Substitutions in a nanobody directed at a GNAT family N-acetyltransferase

The target was a GNAT family N-acetyltransferase, or possibly one domain of it, and the binder was a 126-residue nanobody (VHH). Every structure and binding outcome described here was computed, with no experimental measurement.

Target sequence: MKISNLVDCPSEIEVVANWYFNEWDHKDSEATLENVIEKVSSISNRTAFVAHIDGELAGAGELKYREYSDYPSYNHWLDGICVPIEHRGKGISTALIEFAKSKSIELQIPAIYLRCEEHLVKLYESHGFQVVCVEETKFIMEFKVNT

Starting nanobody: EVQLQASGGGLVQAGGSLRLSCAASGRTDYIAVMAWFRQAPGKEREFVTAIVAYNNSTSYTDSVKGRFTISRDNAKNTVYLEMNSLKPEDTAVYYCATSDKYIARTVGRAERYKYWGQGTQVTVSS

Here is the predicted structure of the unmutated complex.
Amino acid sequence: MKISNLVDCPSEIEVVANWYFNEWDHKDSEATLENVIEKVSSISNRTAFVAHIDGELAGAGELKYREYSDYPSYNHWLDGICVPIEHRGKGISTALIEFAKSKSIELQIPAIYLRCEEHLVKLYESHGFQVVCVEETKFIMEFKVNT
Amino acid sequence: EVQLQASGGGLVQAGGSLRLSCAASGRTDYIAVMAWFRQAPGKEREFVTAIVAYNNSTSYTDSVKGRFTISRDNAKNTVYLEMNSLKPEDTAVYYCATSDKYIARTVGRAERYKYWGQGTQVTVSS
């Protein structure tokens, strides 16, 4: 398994954009695949990465900067973790999470955040995240890089 | 839509113990956190302790650590505060509060809490 920056794998951009569009962005009536391709290809305030198994694209994720008025200190987010069903159960999500943690150390980001549903809390706790906010069914979790 | 009933206050000598209760009723489905605050005469309302619904984790203000214990009974939607080794400076009206949102960094801020009980007086004599 090899994890690479998406900017170094430009041929994968459209595939990842299709994954994101079909998983999340199709719910937004103003979203288009072309807009998602532009977002996925952007290096502004984000680092996108992909996993390959035997040369086959097998997963994606991103670290992005985003400010939320409700969470003024939670600015760096692990997002977009996506593993196609044919590649699940091979440790790809684990590798993507650990790559994001290593990237945050490299970039000197003091903490990274994610939002998940309750059934994923134990997974992220096993990677050193802790719950810092609960609202209805959504959990916000934190990994402190430099404590 | 949540009503809170606090009870169990009273007069006690220093070194004594009290148990406070806070019963929640109404729409309790999304209570994320329940907390106790207190207000002494002439002072601002201050955080005492909280319990988080999803895992029962607890937090305490420093002045009560080791003396106070928060717990809850999910079947009754009731939170308890066991207060031991009481000191005169613990004298206050004790308020229970709940929110449908838990934020760890600001759990001690009163403005985070949506619903409040009317309070119960605790008086600790020297």

The target site comprised strand residues Q130 to E135, F139, E142 and K144, helix residues E118, V121 and E125, and loop residues D70, Y74 and E136. Both chains are numbered sequentially, without an antibody numbering scheme. All substitutions were in the nanobody, and each candidate was compared with the parent sequence, the best design up to that point.

1. K101→Y replaced a CDR3 lysine with an aromatic residue. The starting design had no reliable pose, so the lysine had no assignable contacts. The substitution was predicted to be deleterious. This candidate could not be placed reliably either, leaving the loss unexplained.

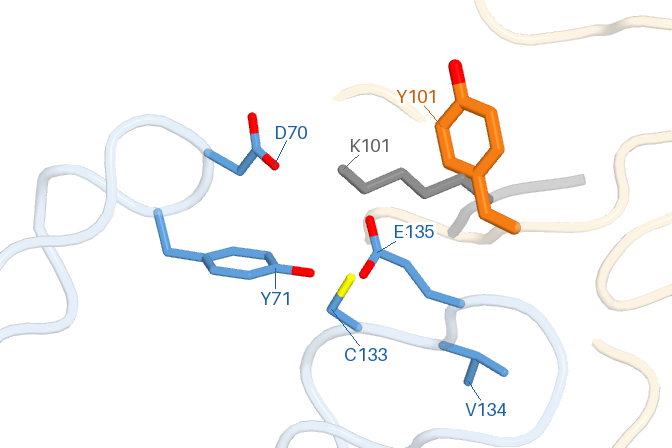
K101→Y near target D70, Y71 and C133 to E135, with the old side chain in gray, the new one in orange and target residues in blue. In every panel, a dashed line is a polar contact in that particular model; a bond that most other predictions lack is treated as absent in the text.

2. A104→Y enlarged another CDR3 residue whose partners were unknown. The candidate scored below the parent sequence. Its pose remained uncertain and offered no structural explanation.

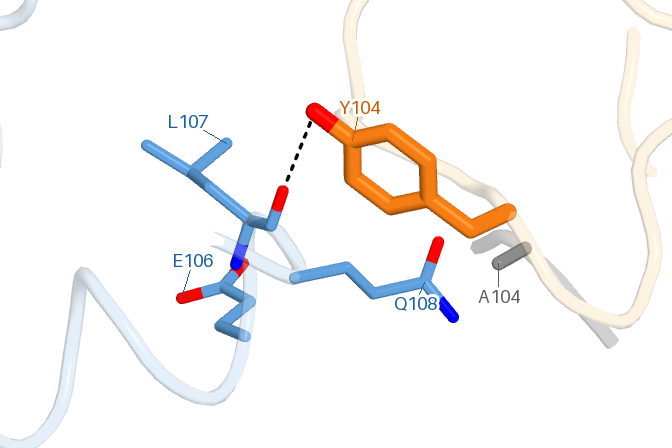
A104→Y near target E106, L107 and Q108, with the old binder laid onto the new pose.

3. I103→V shortened a CDR3 side chain, again without known contacts, by one carbon. Predicted binding was stronger, and this candidate became the parent sequence. The nanobody now had a credible pose against the target strand, with V103 just grazing target V132 and C133. Such light contact did not explain the gain, although valine may have helped the loop settle there.

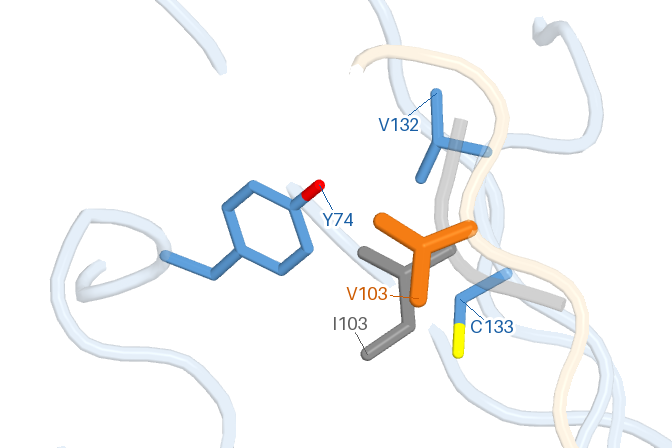
I103→V beside target Y74, V132 and C133.

4. A32→W/Y102→I/V103→F altered CDR1 and CDR3 together. A32 and Y102 had both rested against target V134, Y102 also forming a backbone-to-backbone hydrogen bond with it, while V103 had brushed target V132 and C133. The modelled interface deteriorated sharply. No dependable pose survived. The bulkier residues at 32 and 103 may have crowded the strand, or the ring at 102 may have been missed, but these effects could not be separated.

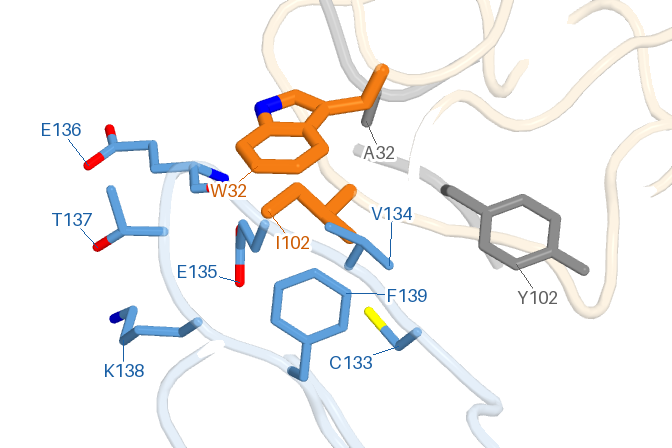
Y102→I and A32→W beside target C133 to F139, with the variant laid onto the earlier design's pose.

5. Y30→H/Y54→K/K101→Q changed a residue in each CDR. Y30 had lain against target E136, Y54 against target V131, V134 and F139, and K101 against target C133 and E135. Predicted affinity fell steeply, and the pose became uncertain. Exchanging an aromatic ring for a charge over a hydrophobic patch was a plausible cause, though Y54→K was not tested alone.

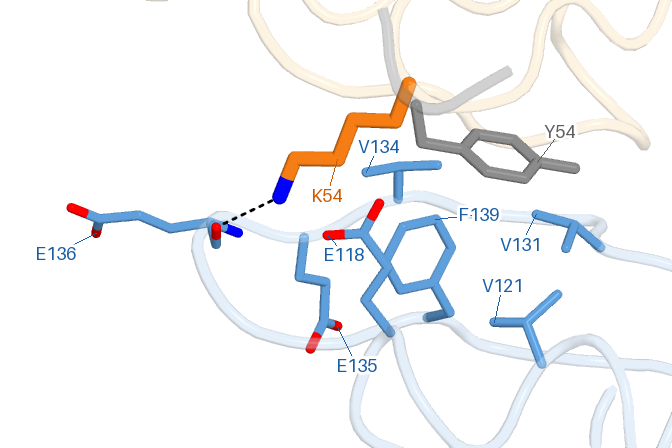
Y54→K among target E118, V121, V131, V134 and F139.

6. A32→K/M34→T/D100→E combined two CDR1 substitutions with one in CDR3. A32 had touched target V134, M34 had no persistent target contact, and D100 had shared a backbone hydrogen bond with target E136. The combination was predicted to be beneficial and was carried forward. K32 packed against target V134 and E136 and hydrogen-bonded to the E136 backbone, and the unchanged K101 gained a salt bridge to target E135. T34 made no lasting contact, and E100 only skimmed target V134 to E136. Lysine plausibly suited this acidic stretch, but no single substitution could be credited.

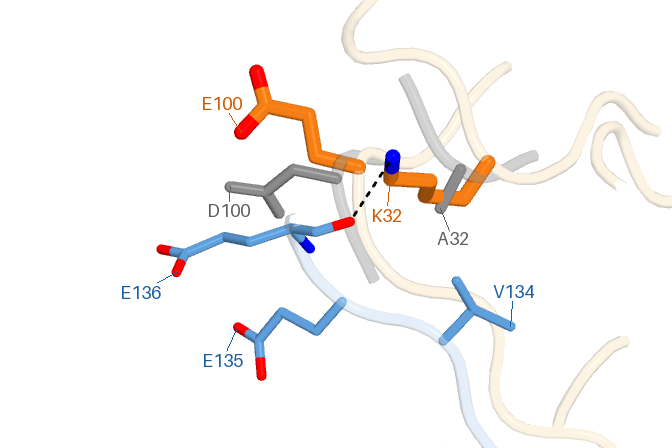
A32→K and D100→E beside target V134, E135 and E136.

7. R105→Y replaced a CDR3 arginine that had formed a salt bridge with target E142. The substitution was predicted to be neutral and was not kept. Y105 packed against target V132 and E142 and hydrogen-bonded to E142 and K144. These interactions apparently offset the lost charge pair.

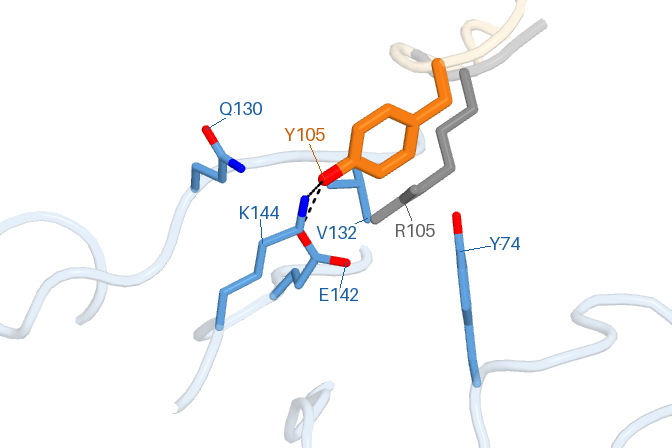
R105→Y among target Y74, Q130, V132, E142 and K144.

8. Y30→S/V103→Y/R105→Y paired the same tyrosine with two other substitutions. In the parent sequence, Y30 no longer contacted the target consistently, V103 lightly touched target V132 and C133, and R105 paired with target E142. The modelled interface improved, making this the new parent sequence. Y103 settled against target C133, a contact that K101 lost. Y105 behaved as in candidate 7, and S30 had no stable partner. Since R105→Y alone had been neutral, the gain probably depended on one or both of the other substitutions, perhaps through the fuller packing of Y103.

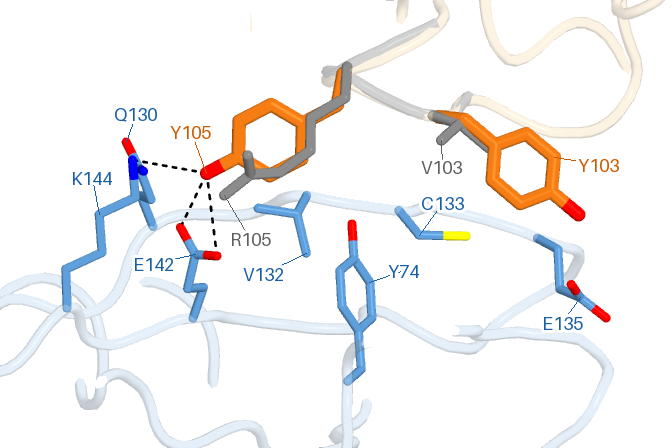
R105→Y and V103→Y with target Y74, Q130, V132, C133, E135, E142 and K144.

9. Y54→T removed the CDR2 ring that had covered target V131, V134 and F139. Predicted binding was much weaker, and the nanobody could no longer be placed with confidence. Threonine was probably too short to span this hydrophobic patch. As a lone substitution, it showed that the modelled complex depended heavily on Y54.

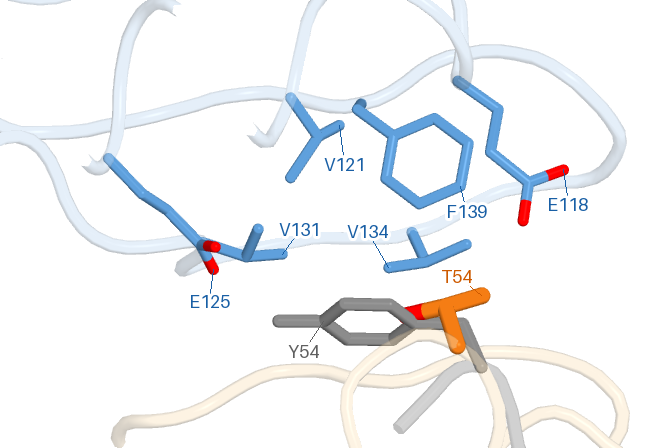
Y54→T facing target V121, V131, V134 and F139.

10. K32→S/Y102→F/Y105→W altered three contact residues. K32 had engaged target V134 and E136, Y102 had packed and backbone-bonded with target V134, and Y105 had met target V132, E142 and K144. The candidate scored far below the parent sequence and lacked a trustworthy pose. Serine lacked the reach of lysine, and both new aromatic residues lacked a hydroxyl, so any of the three could have contributed.

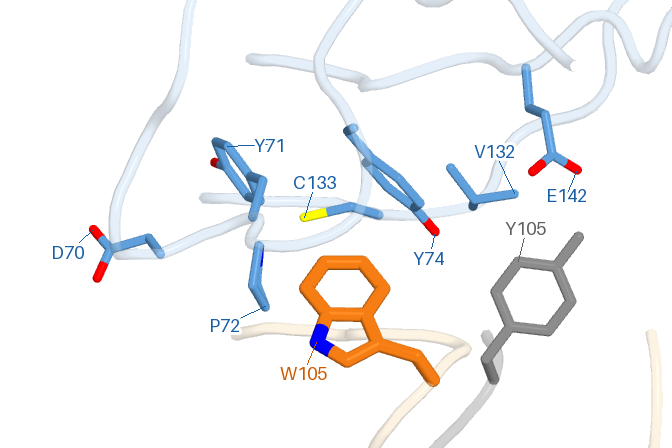
Y105→W near target D70 to P72, Y74, V132, C133 and E142.

11. Y54→R/Y102→F/Y105→E replaced the tyrosines contacting, respectively, the target's hydrophobic patch, its V134, and its V132, E142 and K144. The set was predicted to be strongly deleterious. R54 formed a salt bridge with target E125 and still touched V131 and F139, but not V134. F102 kept the backbone bond and packed along target V132 to V134, while E105 hydrogen-bonded to target S73 instead of its former partners. K32 lost target E136, and Y103 gained packing and a hydrogen bond with target E135. The new contacts evidently did not compensate, and repulsion between E105 and target E142 may have added to the cost.

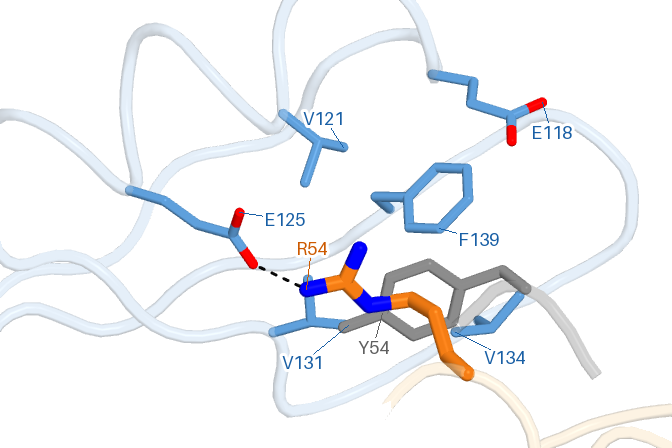
Y54→R among target E118, V121, E125, V131, V134 and F139.

12. Y102→G/A104→P/Y105→R reworked CDR3. Y102 and A104 had packed and formed backbone hydrogen bonds with target V134 and V132, respectively, and Y105 had reached target V132, E142 and K144. Predicted affinity fell substantially. G102 kept its backbone bond but lost the packing. P104 still touched target V132 but lost its bond, consistent with proline having no amide hydrogen. R105 hydrogen-bonded to target Q130 and paired with E142, but lay near the similarly charged K144. Because arginine had matched tyrosine in candidate 7, weakened strand pairing and packing seemed the likelier causes.

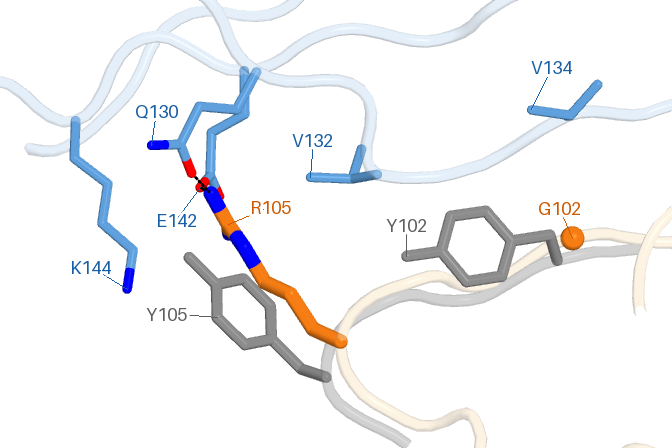
Y105→R and Y102→G with target Q130, V132, V134, E142 and K144, the old binder laid onto the new pose.

13. E100→D restored the original aspartate where glutamate had only skimmed target V134 to E136. Predicted binding was essentially unchanged, and E100 was retained. D100 made the same marginal contacts, suggesting that the length of this acidic side chain mattered little.

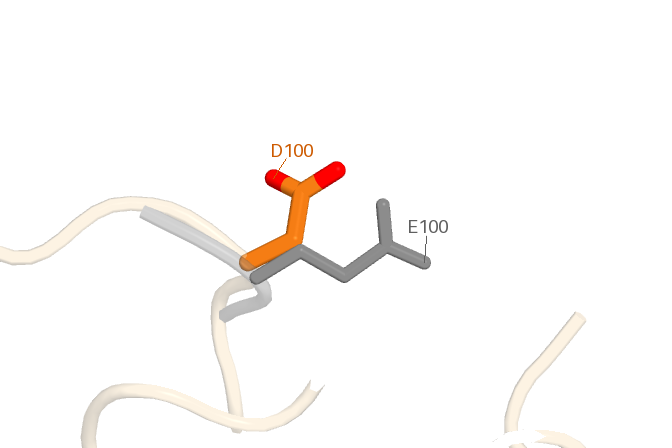
E100→D, with no target residue close enough to be drawn.

14. Y105→L put an aliphatic residue in place of the tyrosine that had packed against target V132 and E142 and hydrogen-bonded to E142 and K144. The modelled interface deteriorated markedly. L105 merely brushed target Y74, and a new hydrogen bond from Y103 to target E135 did not make up the difference. Unlike tyrosine or arginine, leucine had no polar tip for E142, which probably explained the loss.

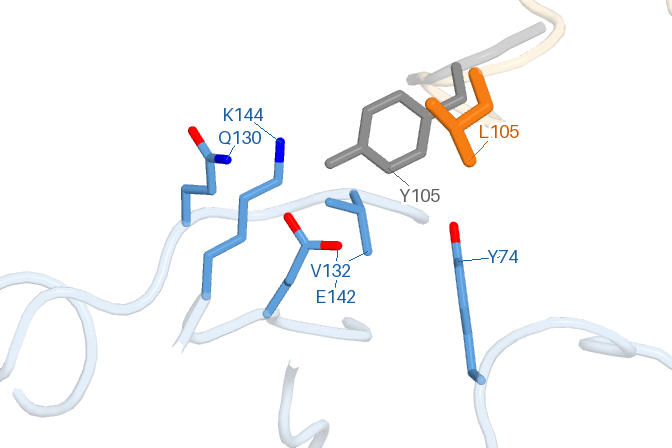
Y105→L among target Y74, Q130, V132, E142 and K144.

15. K32→M substituted an uncharged chain of similar length for the lysine that had packed against target V134 and E136 and bonded to the E136 backbone. Predicted binding was far weaker. M32 retained only target V134, although Y103 again gained packing and a hydrogen bond with target E135. This implied that the charged amino group of lysine mattered beyond its hydrocarbon stem.

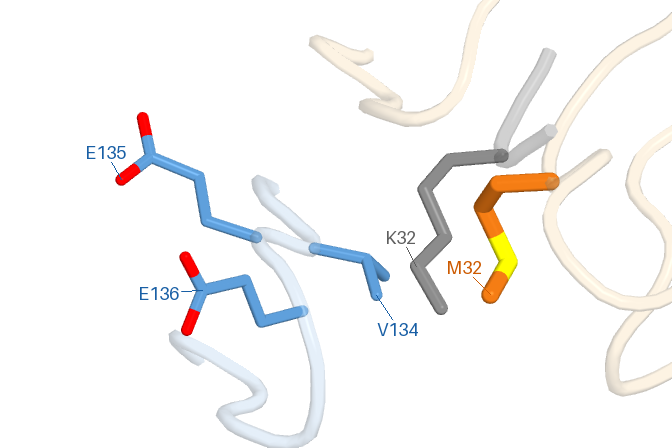
K32→M beside target V134, E135 and E136.

Candidate 8 was the best design overall. It carried Y30→S/A32→K/M34→T/D100→E/I103→Y/R105→Y and scored far above the starting nanobody, with a moderately confident predicted interface.

Final nanobody: EVQLQASGGGLVQAGGSLRLSCAASGRTDSIKVTAWFRQAPGKEREFVTAIVAYNNSTSYTDSVKGRFTISRDNAKNTVYLEMNSLKPEDTAVYYCATSEKYYAYTVGRAERYKYWGQGTQVTVSS

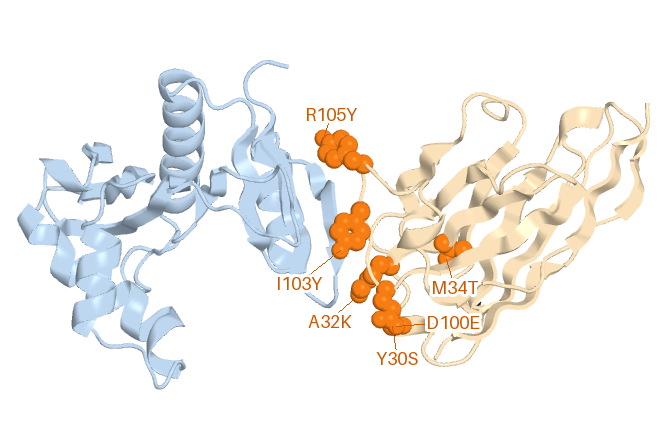
The final complex, with the target in pale blue, the nanobody in pale orange and side chains that differ from the start as orange spheres.

The predictions favored a binder that laid CDR3 along the target strand, with Y102 and A104 packing against target V134 and V132 and pairing with their backbones, Y103 against target C133, and K101 against target E135. Around this pairing, they favored a large aromatic residue at 54 over target V131, V134 and F139, a lysine at 32 reaching the target E136 backbone, and tyrosine or possibly arginine at 105 to engage target E142. Position 100 accepted either acidic residue. The clearest things to avoid were a small residue at 54 and purely hydrophobic replacements at 32 or 105. Glycine at 102, proline at 104, a positive charge at 54 and a negative charge at 105 also appeared unfavorable, though each was tested only alongside other substitutions.